Q: What surface of the target does this nanobody cover?

A: A patch of loops and helices, mixing hydrophobic and charged side chains, on a bacterial methylated-DNA-[protein]-cysteine S-methyltransferase DNA binding domain-containing protein. All structures and binding effects here are computed, not measured.

Q: The target sequence is: MAPDRHQAIIDAIRDIPEGFVRTYGDVSPGAPRLSARLLATGQVPDGLPWWRVVRADGSLAVGEEQRQRLWAEGVPFKGNKVDLEIARIPHEP

The starting nanobody is: QVQLVESGGGMVQPGGSLRLSCAASGFTFSDYIMSWVRRAPGKGPEWVSTIREDGSNKSYAESVEGRFTISRDNAKNTLYLQMNSLKPEDTALYYCAKRPTRYDETKGPYWGQGTQVTVSS

Predicted complex (target, then binder):
């Protein structure tokens, strides 16, 4: 079976509301490259809000398309990076 | 029903000032982070500014930092954008945006109809 880890990552991405972001490490604690690989290889359901996942410093892996989607959702930036202080939904309550 | 109504746009010369307002209803305004987003002719949406629920934290796009000031009056359910030192590049349709929460059952609309700002010499 596919690891339960994949579904947990998918759920953590699905749960990111419009206007907010999580980091690759937030959606895959201890294994940030796993979430990046799942998104890059398309091993995720259609409609998953992939653009709401950003690097740990707030930089964007996909570039301008991702930025435009985040801007449309009102996500704040400082320079080229998402302002994580305002936009990041932490993993823990 | 959620409503967001922007106003205060108009034509102004470069260097001028305008104050935009957004009247909010149909939701508990003070529970929501609010943003301004704009669309210039022929361009995609651009985030302008965001303000936390109690007004304590504010963030601005680099292109407007130092010229624009976001504020809110939670008693009046109103969001504001003070725009000073306006440039032709600020010409756009400006939208007030309610940022959803994971508890938000309303789903939208998250945007108003927009108010046009035109800066021309």
């Amino acid at each position: 079976m596919a690891p339960d880890r994949h579904q947990a990552i998918i759920d953590a991405i699905r749960d990111i509301p419009e206007g907010f972001v999580r980091t690759y490490g937030d959606v895959s604690p201890g294994a940030p490259r796993l979430s990046a690989r799942l998104l890059a290889t398309g091993q995720v359901p259609d409609g998953l809000p992939w653009w709401r996942v950003v690097r740990a410093d707030g930089s964007l892996a996909v570039g301008e398309e991702q930025r435009q989607r985040l801007w449309a959702e009102g996500v704040p930036f400082k320079g080229n990076k998402v302002d994580l202080e305002i936009a990041r939904i932490p993993h823990e309550p | 029903q959620v409503q967001l109504v922007e106003s205060g746009g108009g034509m102004v010369q470069p260097g001028g000032s305008l104050r935009l307002s957004c009247a909010a209803s149909g939701f508990t305004f003070s529970d929501y982070i609010m943003s301004w987003v704009r669309r210039a002719p022929g361009k995609g949406p651009e985030w302008v500014s965001t303000i936390r629920e109690d007004g304590s934290n504010k963030s601005y796009a680099e292109s407007v930092e130092g010229r624009f000031t976001i504020s809110r009056d939670n008693a009046k359910n109103t969001l504001y954008l003070q725009m000073n030192s306006l440039k032709p590049e600020d010409t756009a349709l400006y939208y007030c945006a309610k940022r959803p929460t994971r508890y938000d059952e309303t789903k939208g609309p998250y945007w108003g109809q927009g108010t046009q700002v035109t800066v021309s010499s």

How do we keep track of changes?

A: Numbering is sequential along each chain, not by an antibody scheme, and residues are the binder's unless marked as the target's. Each step edits the template, the best design so far.

Q: Does P100N compromise predicted binding?

A: Yes, it does. Pro100 in CDR3 rests against target Glu18, while the variant has no reliable pose. Proline's rigidity may help shape the loop.

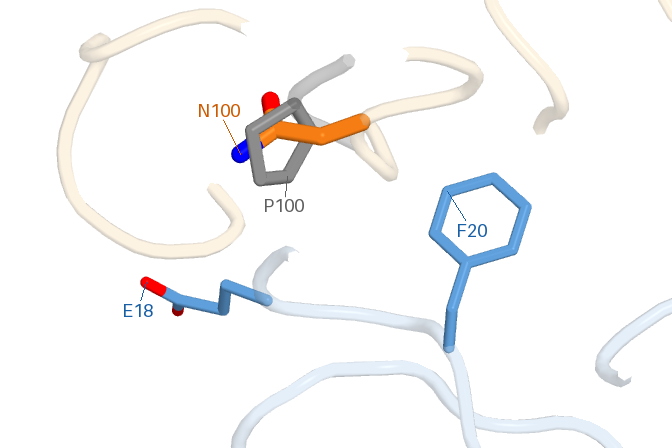
P100N beside target Glu18 and Phe20, with the old side chain gray, the new one orange and target residues blue. These views use one predicted model apiece and draw its polar contacts as dashes; some don't hold up in repeat predictions, and the text doesn't count them.

Q: Do S59R, R99E and R102H improve binding, or are they a liability?

A: A predicted liability. Ser59 hydrogen-bonds to target Asp83, Arg99 to the backbone of target Gly19, and Arg102 grazes the surface. The variant cannot be placed confidently, so the cause is unclear.

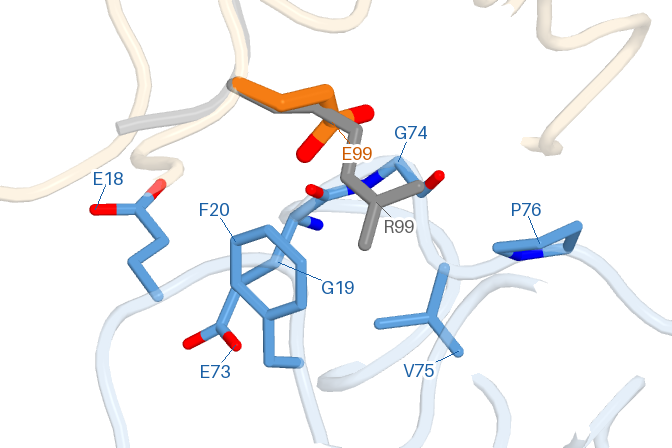
R99E, laid onto the template's pose, near target Glu18, Gly19 and Glu73.

Q: Is the I33V, R99M, T106R variant a stronger binder?

A: Yes, it is predicted stronger and becomes the template. Met99 lies against target Gly74 instead of Gly19, and Arg106 gains a hydrogen bond to the backbone of target Asp15. Val33 leaves target Phe20 and brushes target Ile86, which Thr50 now meets. No edit earns the credit alone.

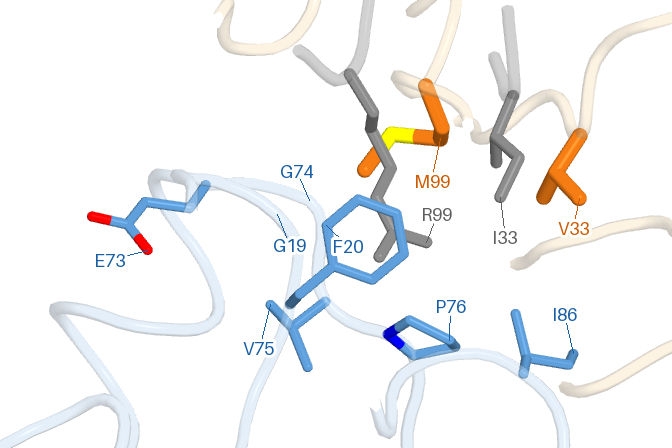
R99M and I33V near target Phe20, Gly74 and Ile86.

Q: Are S59H, M99H and K107M expected to increase affinity?

A: No, a large decrease is expected. In the template, Ser59 bonds to target Asp83, Met99 meets target Gly74 and Lys107 skims target Glu18. No dependable pose emerges to show which change matters.

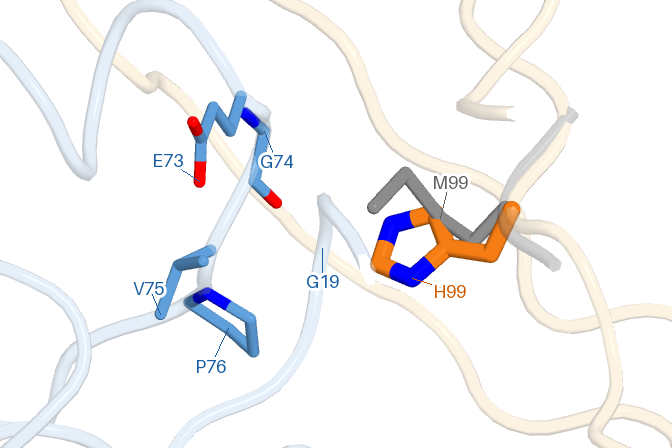
M99H, laid onto the template's pose, near target Gly74 and Pro76.

Q: Do R52Y, K107R and P109A compromise predicted binding?

A: Yes, severely. Arg52 sits against target Ile86, and Pro109 against target Glu18, with Lys107 nearby. Where their replacements sit is uncertain.

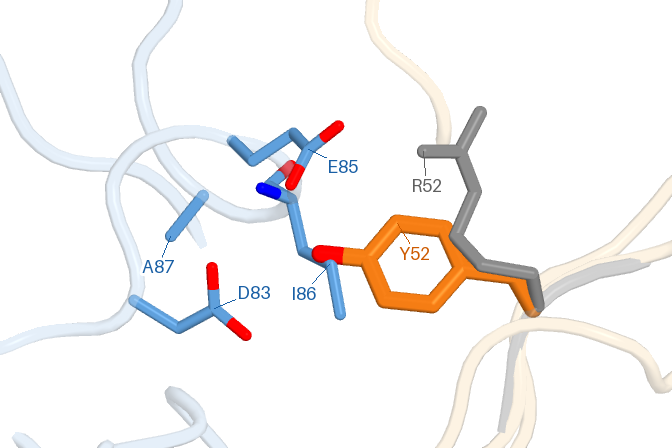
R52Y, laid onto the template's pose, near target Glu85 and Ile86.

Q: Are M34A, R52Y and P109V an improvement or a liability?

A: A large predicted liability, again without a trustworthy pose. Met34 has no lasting target contact. This step and the previous one both replace Arg52 and Pro109, casting suspicion on those positions without separating them.

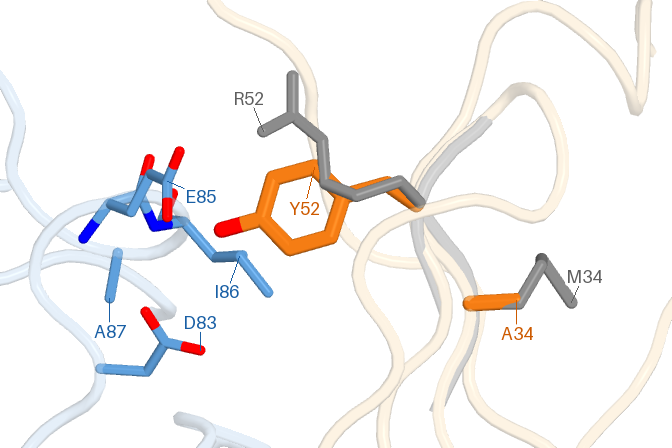
R52Y and M34A, laid onto the template's pose, with target Glu85 and Ile86.

Q: Does G108R make a stronger binder?

A: Yes, stronger as modelled, and it is carried forward. Glycine hardly reaches target Glu18, whereas arginine lies against it and forms a salt bridge, plausibly explaining the gain. Asn57 also gains a hydrogen bond to target Glu85, and Ser35 to the backbone of target Gly74.

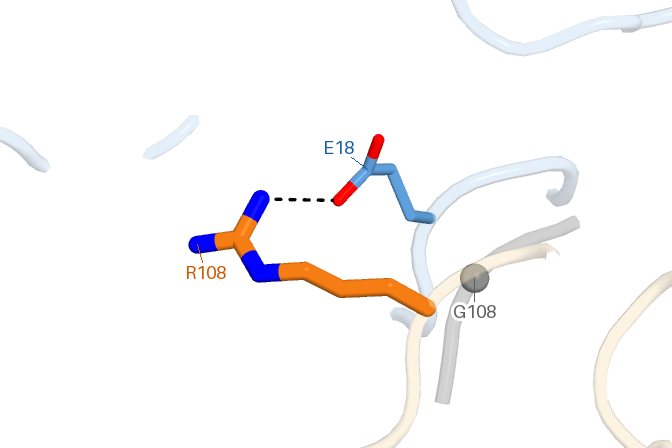
G108R beside target Glu18.

Q: Should we expect higher affinity from S59K, P100I and T101N?

A: No, much lower. Ser59 hydrogen-bonds to target Asp83 and the backbone of target Phe77. Pro100 nestles against target Pro17 and Phe20, which Thr101 grazes. The variant has no convincing pose, and blame cannot be divided.

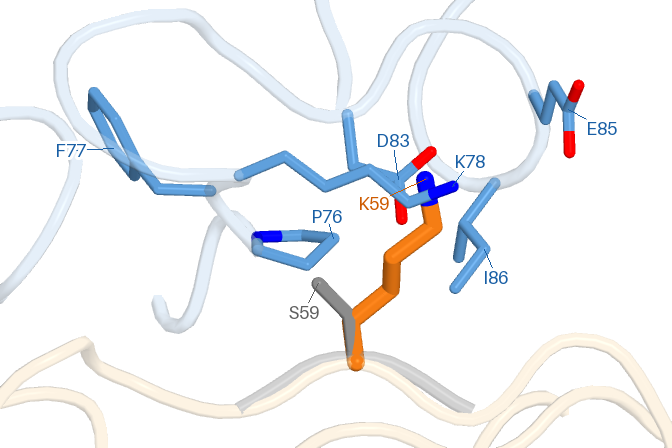
S59K, laid onto the template's pose, near target Phe77, Lys78 and Asp83.

Q: Does N57R compromise binding?

A: No, it is predicted to match the template and is not kept. A hydrogen bond to target Glu85 gives way to salt bridges with target Asp83 and Glu85. Repulsion from nearby target Lys78 may cancel the benefit.

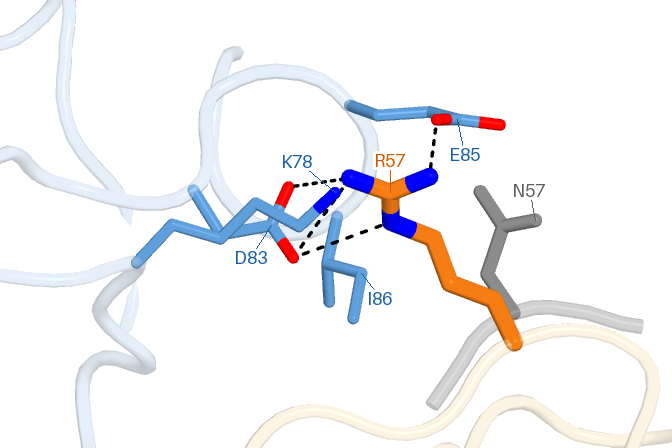
N57R among target Lys78, Asp83 and Glu85.

Q: Does R52V help or hurt?

A: It hurts predicted binding badly, leaving no reliable pose. Arginine's long side chain reaches from CDR2 to target Ile86, and valine is probably too short to substitute.

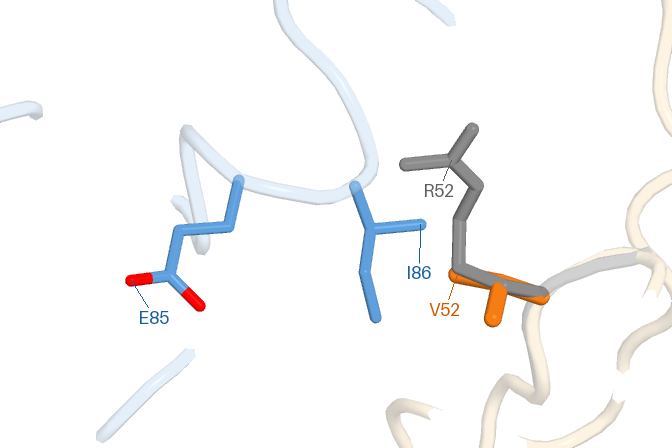
R52V, laid onto the template's pose, near target Glu85 and Ile86.

Q: Is the T50F variant stronger than the template?

A: No, it is predicted weaker. Phenylalanine keeps threonine's contacts with target Pro76 and Ile86 and adds target Gly74, but the pose shifts. Despite gains elsewhere, Ser35 loses its hydrogen bond, and framework Pro45 and Trp47 leave target Ala72 and Trp71, respectively. The ring may be too bulky.

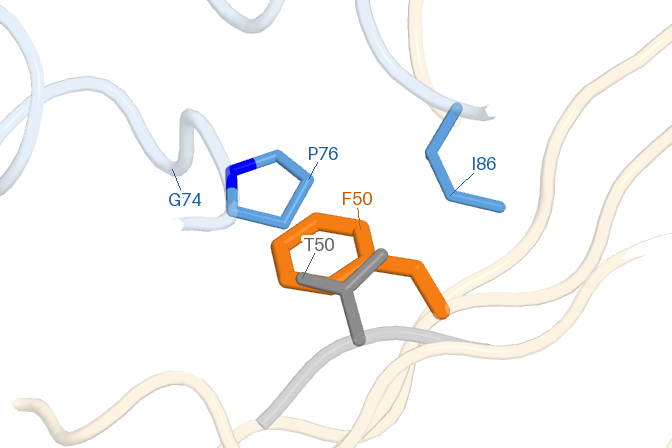
T50F against target Gly74, Pro76 and Ile86.

Q: Is S59G expected to raise affinity?

A: No, a steep drop is expected, with no dependable pose. Glycine lacks serine's hydroxyl and is more flexible, suggesting that the hydrogen bonds to target Asp83 and Phe77 help anchor CDR2.

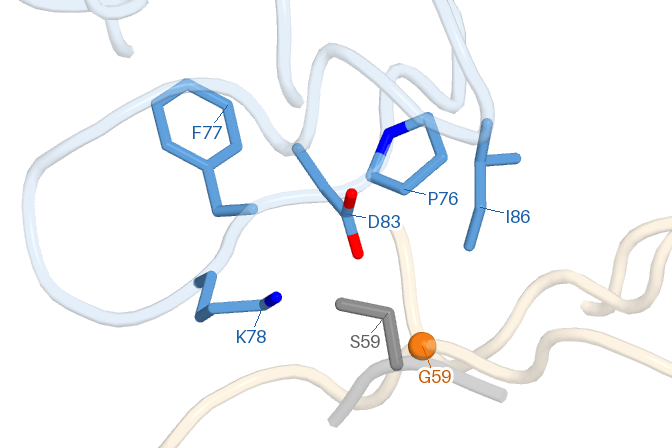
S59G near target Phe77 and Asp83.

Q: Does M99H alone compromise binding?

A: No, it is a predicted improvement and joins the template. Histidine meets target Pro76 instead of Gly19 and Gly74, and the pose shifts. Arg52 gains a salt bridge with target Glu85 and Lys107 reaches target Phe20, perhaps outweighing contacts lost by Ser35 and Trp47. The earlier setback with M99H therefore seems to involve its companion edits.

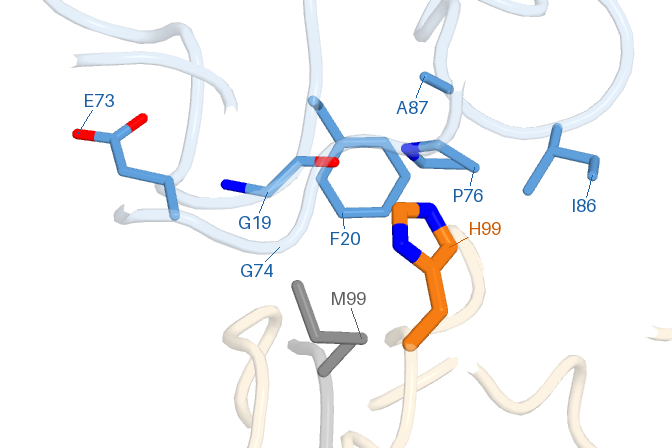
M99H near target Gly19, Gly74 and Pro76.

Q: On this template, is N57R an improvement or a liability?

A: A large predicted liability. Asn57 has no stable contact here and the variant cannot be placed reliably, so contacts offer no explanation. The same edit is neutral with Met99, so its effect apparently depends on position 99.

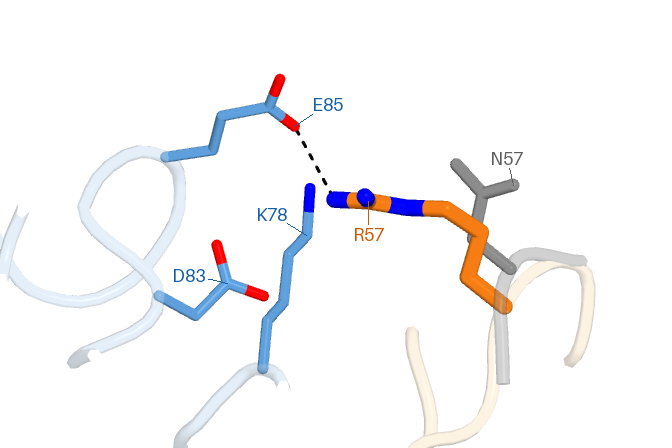
N57R near target Lys78, Asp83 and Glu85.

Q: Do H99M, K107R and R108G give a stronger binder?

A: No, a weaker one as computed. Met99 trades target Pro76 for Gly74, and position 108 only skims target Glu18 either way. Lys107's packing against target Pro17, Phe20 and Ile89 gives way to glancing contacts, and Arg52 loses its salt bridge. Either loss could contribute.

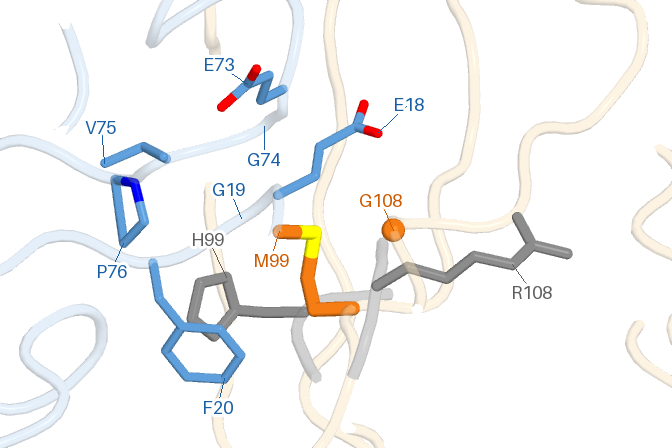
H99M and R108G near target Glu18, Gly74 and Pro76.

Q: Are E53P, N57R and H99M expected to increase affinity?

A: No, a large decrease is expected, with no credible pose. Of the replaced residues, only His99 steadily touches the target. Yet only E53P separates this from the neutral N57R variant, so proline may distort CDR2.

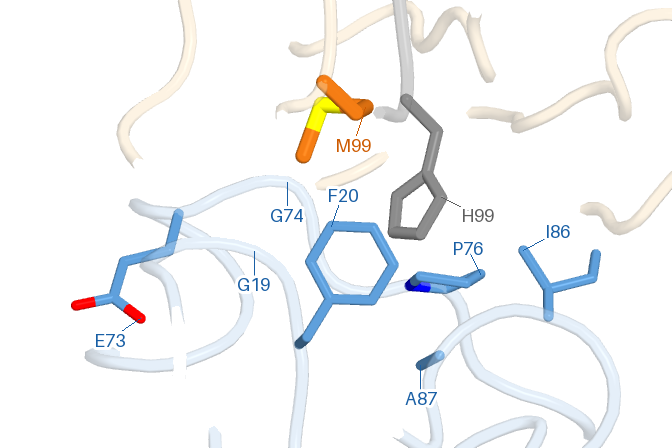
H99M near target Gly74 and Pro76.

Q: Do V33I, N57R and H99M compromise binding?

A: No, they improve predicted binding and are carried forward. Ile33 spans target Phe20 and Ile86, where valine reaches only Ile86. Arg57 gains salt bridges with target Asp83 and Glu85, though Arg52 loses its own. Met99 moves from target Pro76 to Gly19, Phe20 and Gly74. Only V33I distinguishes this from the neutral N57R variant, suggesting that isoleucine's extra reach matters.

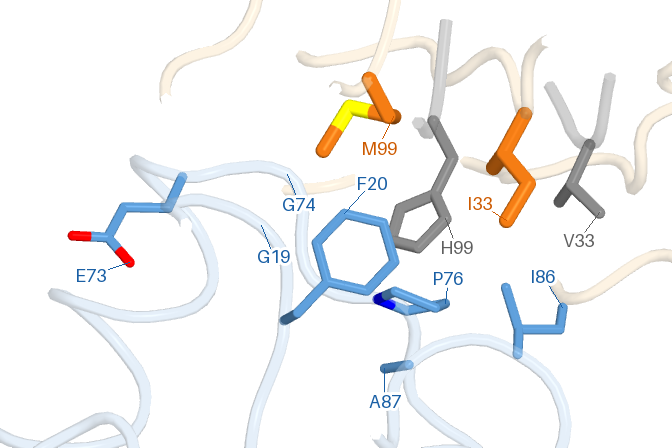
H99M and V33I near target Phe20, Gly74 and Ile86.

Q: Do T28D, R57K and R108G help or hurt?

A: They hurt predicted binding. Position 28 stays off the interface and Lys57 keeps arginine's salt bridges, but Gly108 hardly meets target Glu18. Ile33, Ser35 and Met99 also lose contacts. Removing Arg108 is a plausible cause, though not isolated here.

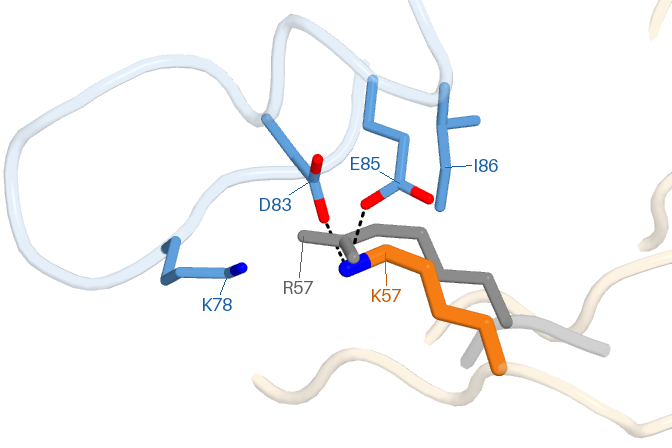
R57K among target Lys78, Asp83 and Glu85.

Q: Is the K107Y variant a stronger binder?

A: No, it is predicted weaker. Lys107 rests on target Pro17 and shares a backbone-to-backbone hydrogen bond with target Glu18. Tyrosine keeps neither, perhaps because its ring fits this stretch of CDR3 poorly.

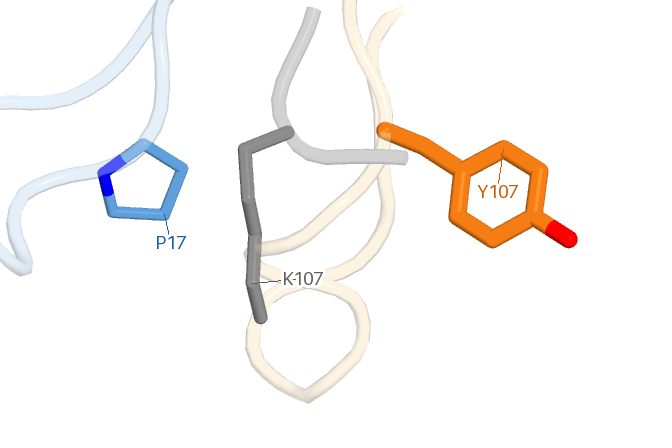
K107Y beside target Pro17.

Q: Which design is best overall?

A: The template from the V33I, N57R, H99M step: QVQLVESGGGMVQPGGSLRLSCAASGFTFSDYIMSWVRRAPGKGPEWVSTIREDGSRKSYAESVEGRFTISRDNAKNTLYLQMNSLKPEDTALYYCAKMPTRYDERKRPYWGQGTQVTVSS

It differs from the start by N57R, R99M, T106R and G108R, and is predicted to bind far better, with a confidently modelled interface.

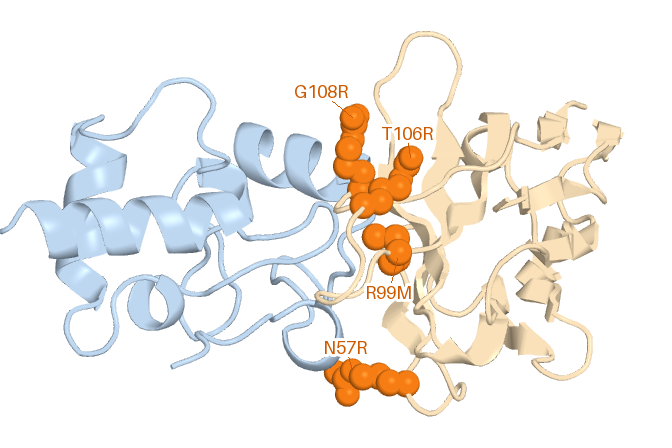
The final complex, with the target pale blue, the binder pale orange and side chains that differ from the start as orange spheres.

Q: What does this target want from a binder?

A: The predictions favor a hydrophobic center, with framework Trp47 over the target's Trp71 and Gly74 to Phe77, Ile33 spanning target Phe20 and Ile86, and a compact Thr50. Around it, they favor the small hydrogen-bonding Ser35 and Ser59, a long Arg52 against target Ile86, and Pro100, Lys107 and Arg108 along the target's Pro17 to Phe20 loop. Arg57 suits the target's acidic Asp83 and Glu85 when combined with Met99 and Ile33.

They disfavor a bulky ring at 50 or 107, shortening Arg52, replacing Ser59 or Pro100, pairing Arg57 with His99, and probably proline at 53.